# Tuning a nanobody against a polymerase beta domain

The target is a region of a bacterial DNA polymerase beta domain-containing protein.

Target sequence: MKTFNEIKKRLSEQKPILLKKYKVNRLGIFGSYVRGDQHQSSDLDVLIDYEDAPSLITLIELEYYLSEIVGVKVDLVTNKGIKPQLKDSIIKEVVYV

Its binding site spans a largely greasy helical face (L56, I57, L59, I60, E63), strand residues D45 and D75 through T78, and a neighboring patch formed by I82, K83, L86 and I90.

Starting nanobody, numbered sequentially along the chain: QVQLQESGGGLVQAGGSLRLSCAASGRTFSIYLMGWFRQAPGTEREFVAAINWSDGTTYYADSVKGRFTISIDKAKNTVYLQMNSLKPEDTAVYYCAAKERSDFYISFKYWGQGTQVTVSS

Predicted structure:
Amino acid sequence: MKTFNEIKKRLSEQKPILLKKYKVNRLGIFGSYVRGDQHQSSDLDVLIDYEDAPSLITLIELEYYLSEIVGVKVDLVTNKGIKPQLKDSIIKEVVYV
Amino acid sequence: QVQLQESGGGLVQAGGSLRLSCAASGRTFSIYLMGWFRQAPGTEREFVAAINWSDGTTYYADSVKGRFTISIDKAKNTVYLQMNSLKPEDTAVYYCAAKERSDFYISFKYWGQGTQVTVSS
């Protein structure tokens, strides 16, 4: 099972592609991998920010791309898509790469 | 909570047509998007098409634009994928998927069992 630090390193290496191809200007990790309570079947929760909203297809492709790079299933969330009730708890826990 | 059942797969010659159906059951009032993904052996699952359950907005992968049409029948809780001008590279297991309105994740939450589509030359 990949560690949080290993995952963070792999994602950090993708920052140039994220900006150029996917128009993502910031990427963070939250959820079980940040808290350290992940198990073998846990998905990786990833938060992204952008200035101009990518298309649905672009976001789906990005999710698959990130899953391939990190070797676990990525559950992608956009900052704009967070329910207001959850936003404070997610932002307090998120670790930006 | 939502169950999806695909049907309509089969064997068809290149240039032919096939229509897939996906019936949704359970708590279907929460569905926001329904769509189709496909996976050929040894490849990653790829997006094919999706439709917004409320307003009918459609989304297509570039590889199928102009050949495939997605539609819904809300009365039957069913989404359809009309596949025309089929090519051997369209051969895959096709999965129906659904996404809830309240889900802030990009991923589709509910998945069917898949239906095989085989396009022979």
């Amino acid at each position: 099972m990949k560690t949080f630090n290993e995952i963070k390193k792999r994602l950090s290496e993708q920052k140039p592609i994220l900006l150029k191809k996917y128009k993502v200007n910031r990427l963070g990790i939250f959820g079980s991998y940040v808290r350290g309570d992940q198990h073998q079947s846990s998905d990786l929760d990833v938060l992204i920010d952008y200035e101009d909203a990518p298309s649905l297809i672009t976001l789906i492709e990005l999710e698959y791309y990130l899953s391939e790079i990190v070797g676990v299933k990525v559950d992608l969330v956009t900052n704009k898509g967070i329910k207001p009730q959850l936003k404070d708890s997610i932002i307090k826990e998120v670790v930006y790469v | 909570q939502v169950q999806l059942q695909e049907s309509g797969g089969g064997l068809v010659q290149a240039g032919g047509s096939l229509r897939l159906s996906c019936a949704a059951s359970g708590r279907t009032f929460s569905i926001y998007l329904m769509g189709w993904f496909r996976q050929a052996p040894g490849t990653e699952r790829e997006f094919v098409a999706a439709i917004n359950w409320s307003d009918g907005t459609t989304y297509y992968a570039d590889s199928v634009k102009g050949r495939f049409t997605i539609s819904i029948d809300k009365a039957k809780n069913t989404v359809y994928l009309q596949m025309n001008s089929l090519k051997p590279e369209d051969t895959a297991v096709y999965y129906c998927a659904a996404k809830e309105r309240s889900d802030f994740y990009i991923s589709f939450k509910y998945w069917g069992q898949g239906t095989q589509v085989t396009v022979s030359s």

All structures and binding outcomes here are computational predictions, not measurements. Each variant is compared with the parent, the best design so far. Changes are always in the nanobody, and the residues they contact are the target's.

## 1. L33->I, F104->L, Y105->A, I106->V

In CDR1, L33 rests on L56. In CDR3, F104 contacts V77, I82, L86 and I90, Y105 hydrogen-bonds to D45, and I106 meets L59, I60 and L76.

Together, the changes are predicted to diminish binding. No reliable pose emerges; shrinking three consecutive interface residues may remove too much.

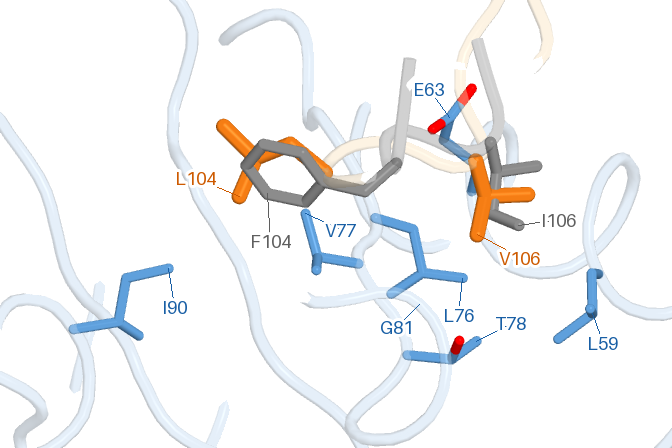
F104->L and I106->V near target L59, L76, V77 and I90, with old side chains gray, new ones orange and target residues blue. In every panel, a dashed line is a polar contact in that particular model; the text goes by what most predictions agree on, which may be fewer bonds.

## 2. F104->I, I106->V

F104 occupies the greasy patch around L86, while I106 pairs its backbone with L76.

This variant is predicted to boost binding and becomes the parent. I104 contacts V77, K83 and L86, and V106 retains its predecessor's contacts. Smaller branched side chains apparently suffice here.

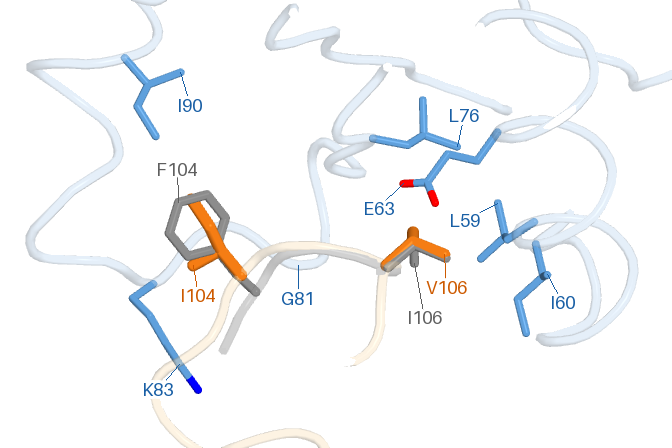
F104->I and I106->V beside target L59, I60, L76 and K83.

## 3. Y59->S, Y105->M

Y59, in CDR2, leans on L56. Y105 bonds to D45 and lies against D75 and V77.

Predicted binding diminishes sharply, with no dependable pose. Both rings are gone, and methionine cannot donate tyrosine's hydrogen bond, either of which could matter.

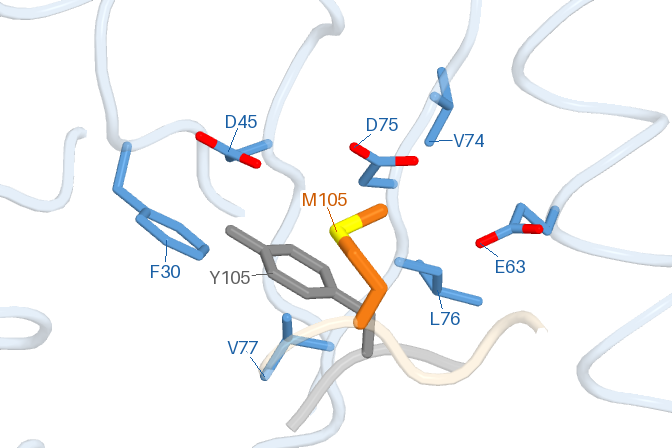
Y105->M overlaid on the parent's pose near target D45, D75 and V77.

## 4. Y105->L, V106->L

Y105 reaches D45, and V106 nestles against L59, I60 and L76.

The pair is predicted to diminish binding greatly, leaving the pose uncertain. Leucine has no hydroxyl to offer at 105 and may suit the strand-like backbone at 106 less well than valine.

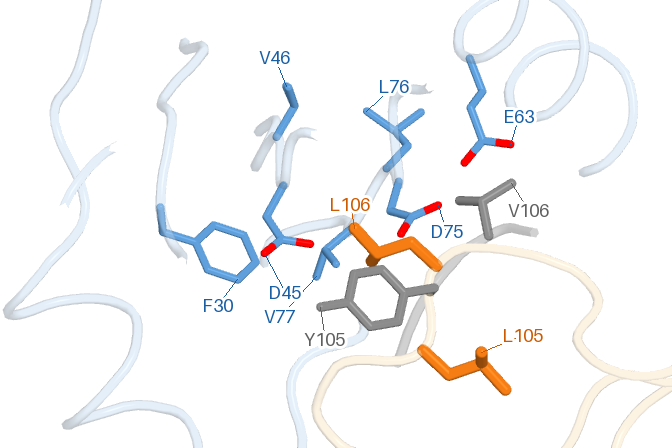
Y105->L and V106->L overlaid on the parent's pose near target D45, D75 and L76.

## 5. L33->N, M34->V, N52->D, K99->R

Of these four residues, only L33 has a steady contact, with L56.

A predicted boost in binding makes this the new parent. N33 still meets L56 and R99 grazes it, while I104 loses K83. These small shifts do not explain the gain.

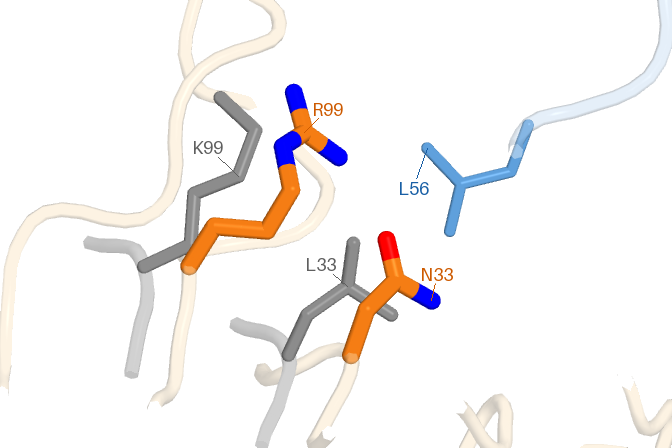
L33->N and K99->R beside target L56.

## 6. R99->K, I104->D

R99 skims L56, and I104 sits against V77, G81, I82 and L86.

Binding is predicted to diminish. D104 hydrogen-bonds to the K83 backbone but gives up V77 and L86. K99 makes no steady contact, and Y105 loses its bond to D45. A charge probably suits this greasy patch poorly.

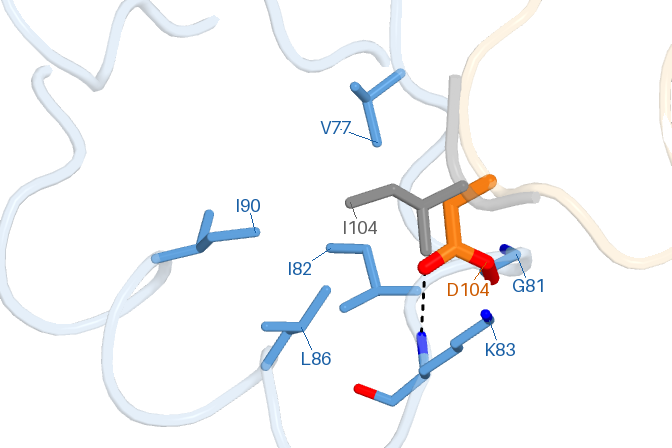
I104->D among target V77, I82, K83 and L86.

## 7. Y59->H, R99->D, S102->G, V106->G

Y59 and, lightly, R99 touch L56. S102 brushes K83, and V106 contacts L59, I60 and L76.

The set is predicted to diminish binding severely, and no convincing pose forms. Two glycines may loosen CDR3 while stripping away the packing at 106.

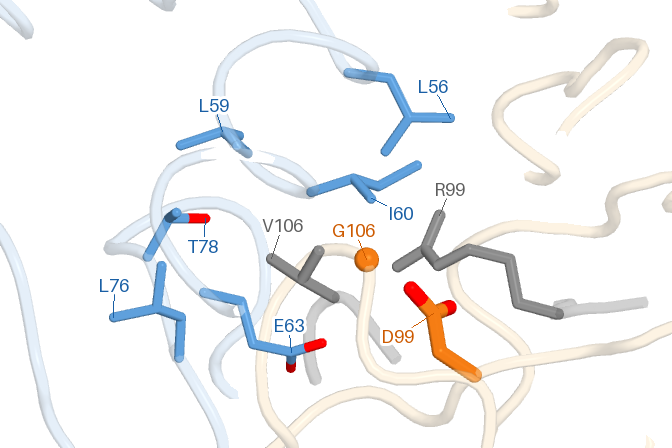
V106->G and R99->D near target L56, L59, I60 and L76.

## 8. Y59->M, Y105->W

Y59 lies on L56, while Y105 covers D75 and V77 and bonds to D45.

Predicted binding diminishes despite added contacts. M59 keeps L56, W105 reaches the target's F30, R99 settles onto L56, and I104 pairs its backbone with T78. The hydrogen bond to D45 disappears, however, and may be worth more than those additions.

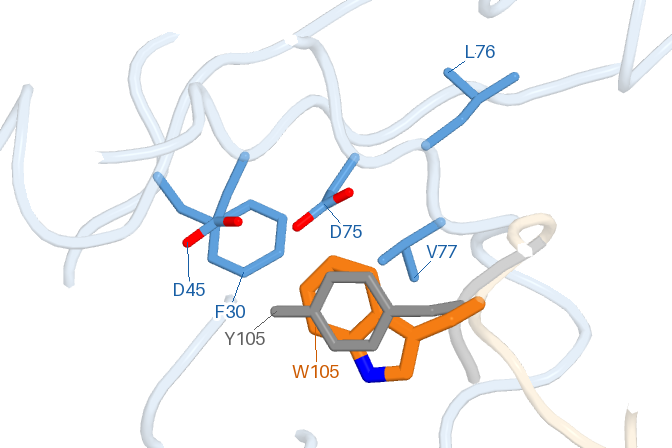
Y105->W near target F30, D45, D75 and V77.

## 9. Y32->K, E100->S

Neither Y32 in CDR1 nor E100 in CDR3 steadily touches the target.

The changes are predicted to boost binding and are carried forward. Neither new residue makes steady contact, but R99 now presses on L56 and R101 forms a backbone hydrogen bond with K83. An indirect adjustment of CDR3 may be responsible, even though V106 loses I60 and K109 approaches the like-charged K73.

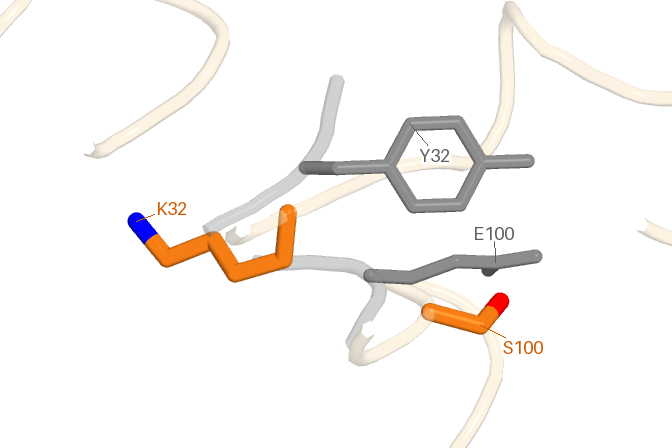
Y32->K and E100->S, with no target residue close enough to draw.

## 10. Y105->K, S107->E

Y105 hydrogen-bonds to D45, and S107 to E63.

This variant is predicted to diminish binding markedly and has no trustworthy pose. Glutamate would likely repel E63, while flexible lysine may be a poor substitute for a flat ring, even among acids.

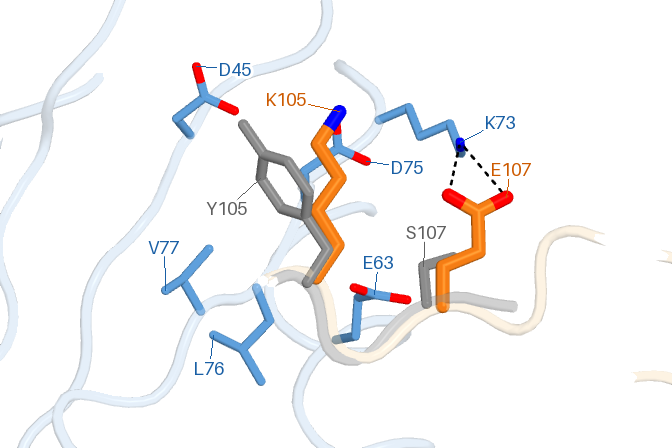
Y105->K and S107->E near target D45, E63 and D75.

## 11. N33->L, D52->N, R101->E, S102->D

N33 grazes L56, and D52 has no steady partner. R101 makes a backbone hydrogen bond with K83, which S102 lightly touches.

Predicted binding diminishes steeply. L33 rests on L56, but R99 loses that contact, and E101 and D102 only brush K83. Losing the backbone bond may contribute, though four simultaneous changes obscure the cause.

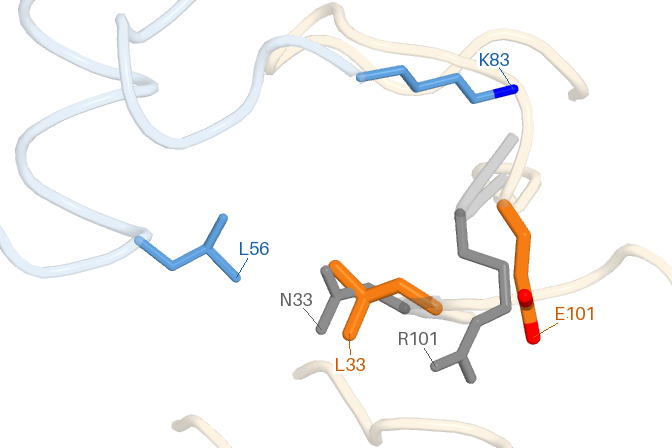
R101->E and N33->L near target K83 and L56.

## 12. R99->T, V106->P

R99 lies against L56. V106 contacts L59 and pairs its backbone with L76.

These changes are predicted to diminish binding heavily, with no reliable pose. Proline lacks a backbone NH and probably disrupts the pairing; threonine may also be too short to reach L56.

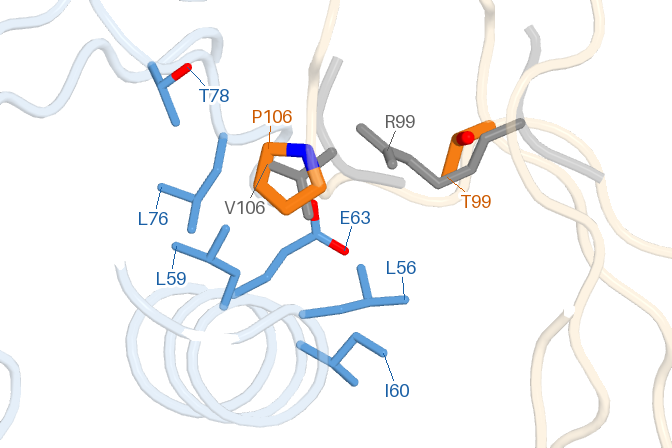
V106->P and R99->T near target L56, L59 and L76.

## 13. S102->D, D103->S

S102 just reaches K83, and D103 has no steady contact.

Moving the acid one position is predicted to boost binding, giving a new parent. Both new residues only graze K83, and Y105 stops packing against D45 but keeps the hydrogen bond. The charge may sit better near K83, although no salt bridge appears. D102 was also in variant 11, so its setting seems to matter.

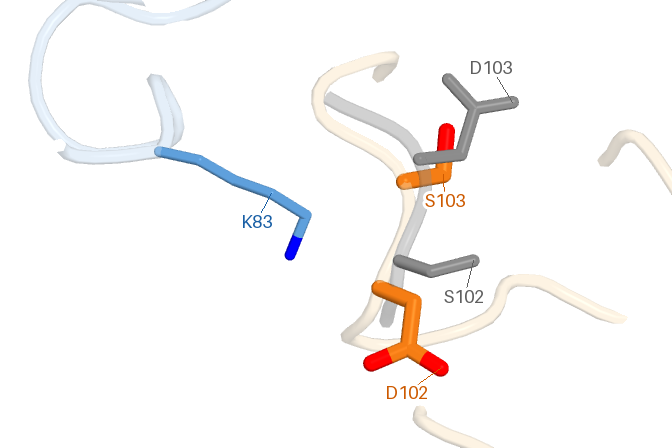
S102->D and D103->S beside target K83.

## 14. Y105->N, F108->Y

Y105 links D45, D75 and V77, while F108 skims L56 and I60.

A large loss of binding is predicted, and the pose is unresolved. Asparagine may be too short to replace tyrosine, and the added hydroxyl at 108 could be unwelcome near greasy residues.

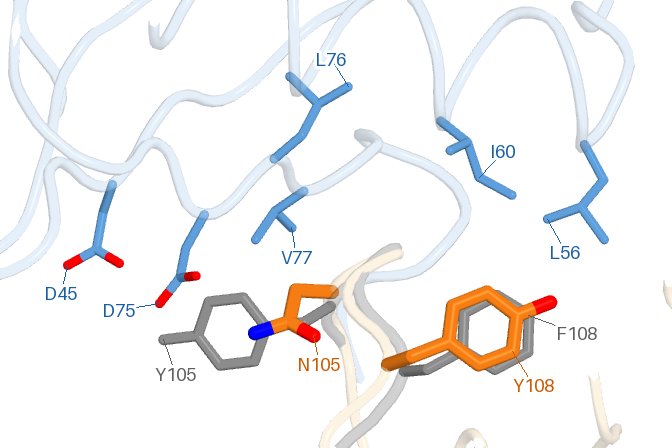
Y105->N and F108->Y near target D45, L56, I60 and D75.

## 15. A50->N, Y105->N

A50, in CDR2, lightly contacts L56. Y105 again supplies the bond to D45.

This pair too is predicted to diminish binding greatly, with no credible pose. Y105->N is the suspect shared with variant 14, though it is never tested alone.

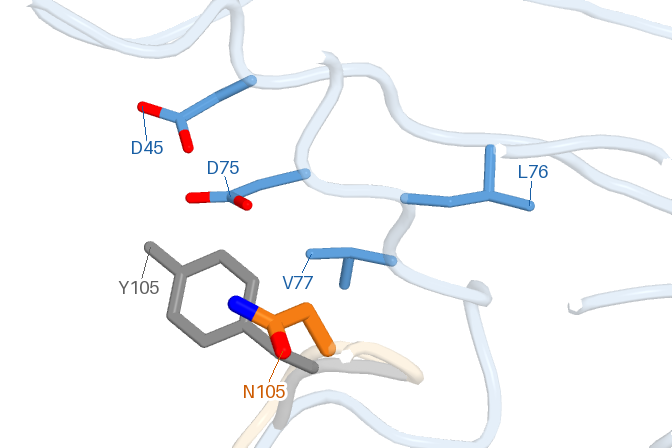
Y105->N near target D45, D75 and V77.

## 16. Y59->V, Y105->H

Y59 covers L56 and I57, and Y105 lies over D75 and V77 while bonding to D45.

The variant is predicted to diminish binding. H105 keeps the packing and hydrogen-bonds to both D45 and D75, but V59 retains only I57. A ring with a donor seems to preserve the pose, so the cost may lie in uncovering L56.

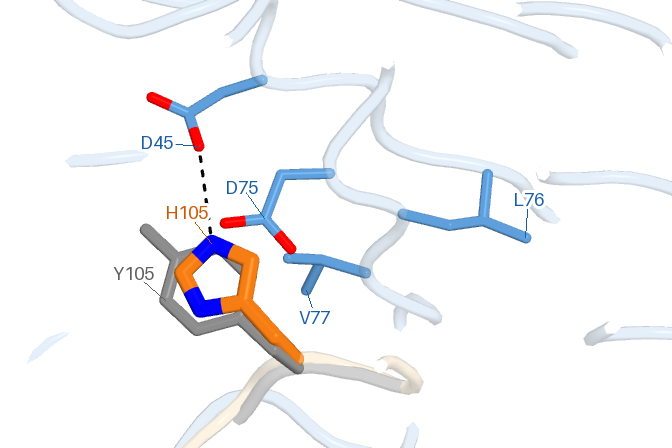
Y105->H beside target D45, D75 and V77.

## 17. N33->H, V34->I

N33 brushes L56, while V34 has no steady contact.

Predicted binding is essentially unchanged, and the parent stays. H33 settles against L56 as R99 lets go, perhaps trading one contact for an equivalent one. I34 still makes no steady contact.

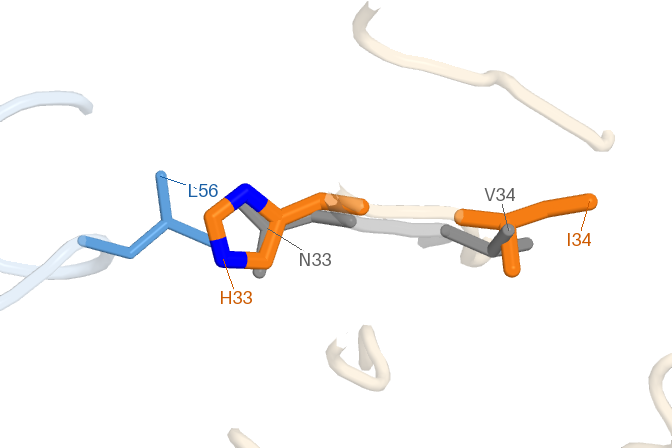
N33->H and V34->I near target L56.

## What this target wants

The best design is variant 13, which also inherits the changes from variants 2, 5 and 9. It has a confidently modelled interface and is predicted to bind far better than the start.

Final sequence: QVQLQESGGGLVQAGGSLRLSCAASGRTFSIKNVGWFRQAPGTEREFVAAIDWSDGTTYYADSVKGRFTISIDKAKNTVYLQMNSLKPEDTAVYYCAARSRDSIYVSFKYWGQGTQVTVSS

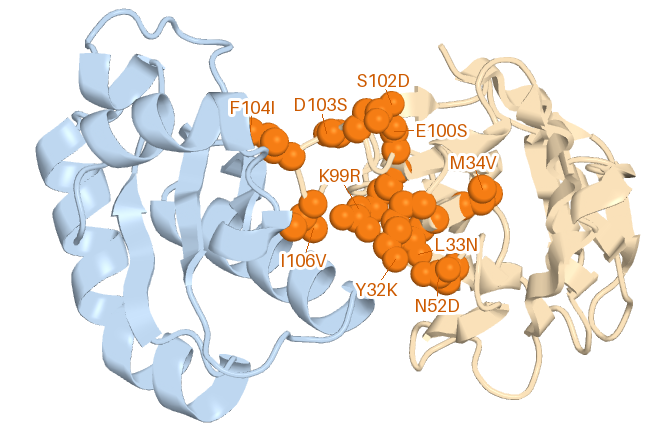
The final complex, with the target pale blue, the nanobody pale orange and side chains that differ from the start shown as orange spheres.

The predictions favor an interface centered on the nanobody's CDR3. Position 104 suits a branched hydrophobe such as isoleucine, facing target V77, I82 and L86. Position 105 favors tyrosine, with its ring over D75 and V77 and a hydrogen bond to D45. Every variant replacing it fares worse, always alongside other changes, and only those with aromatic replacements keep a reliable pose. Position 106 suits valine, pairing its backbone with L76, and 107 a small polar residue bonding to E63 and D75.

Around that core, the nanobody's F47, Y59 and R99 cover the helical face at L56, I57 and I60. Its R101 forms a backbone hydrogen bond with K83, and its K109 makes a salt bridge with D75, despite the nearby K73.

With the caution that changes always came in groups, the predictions argue against acids at 104 or 107, glycine, proline or leucine at 106, and giving up either tyrosine at 59 or 105.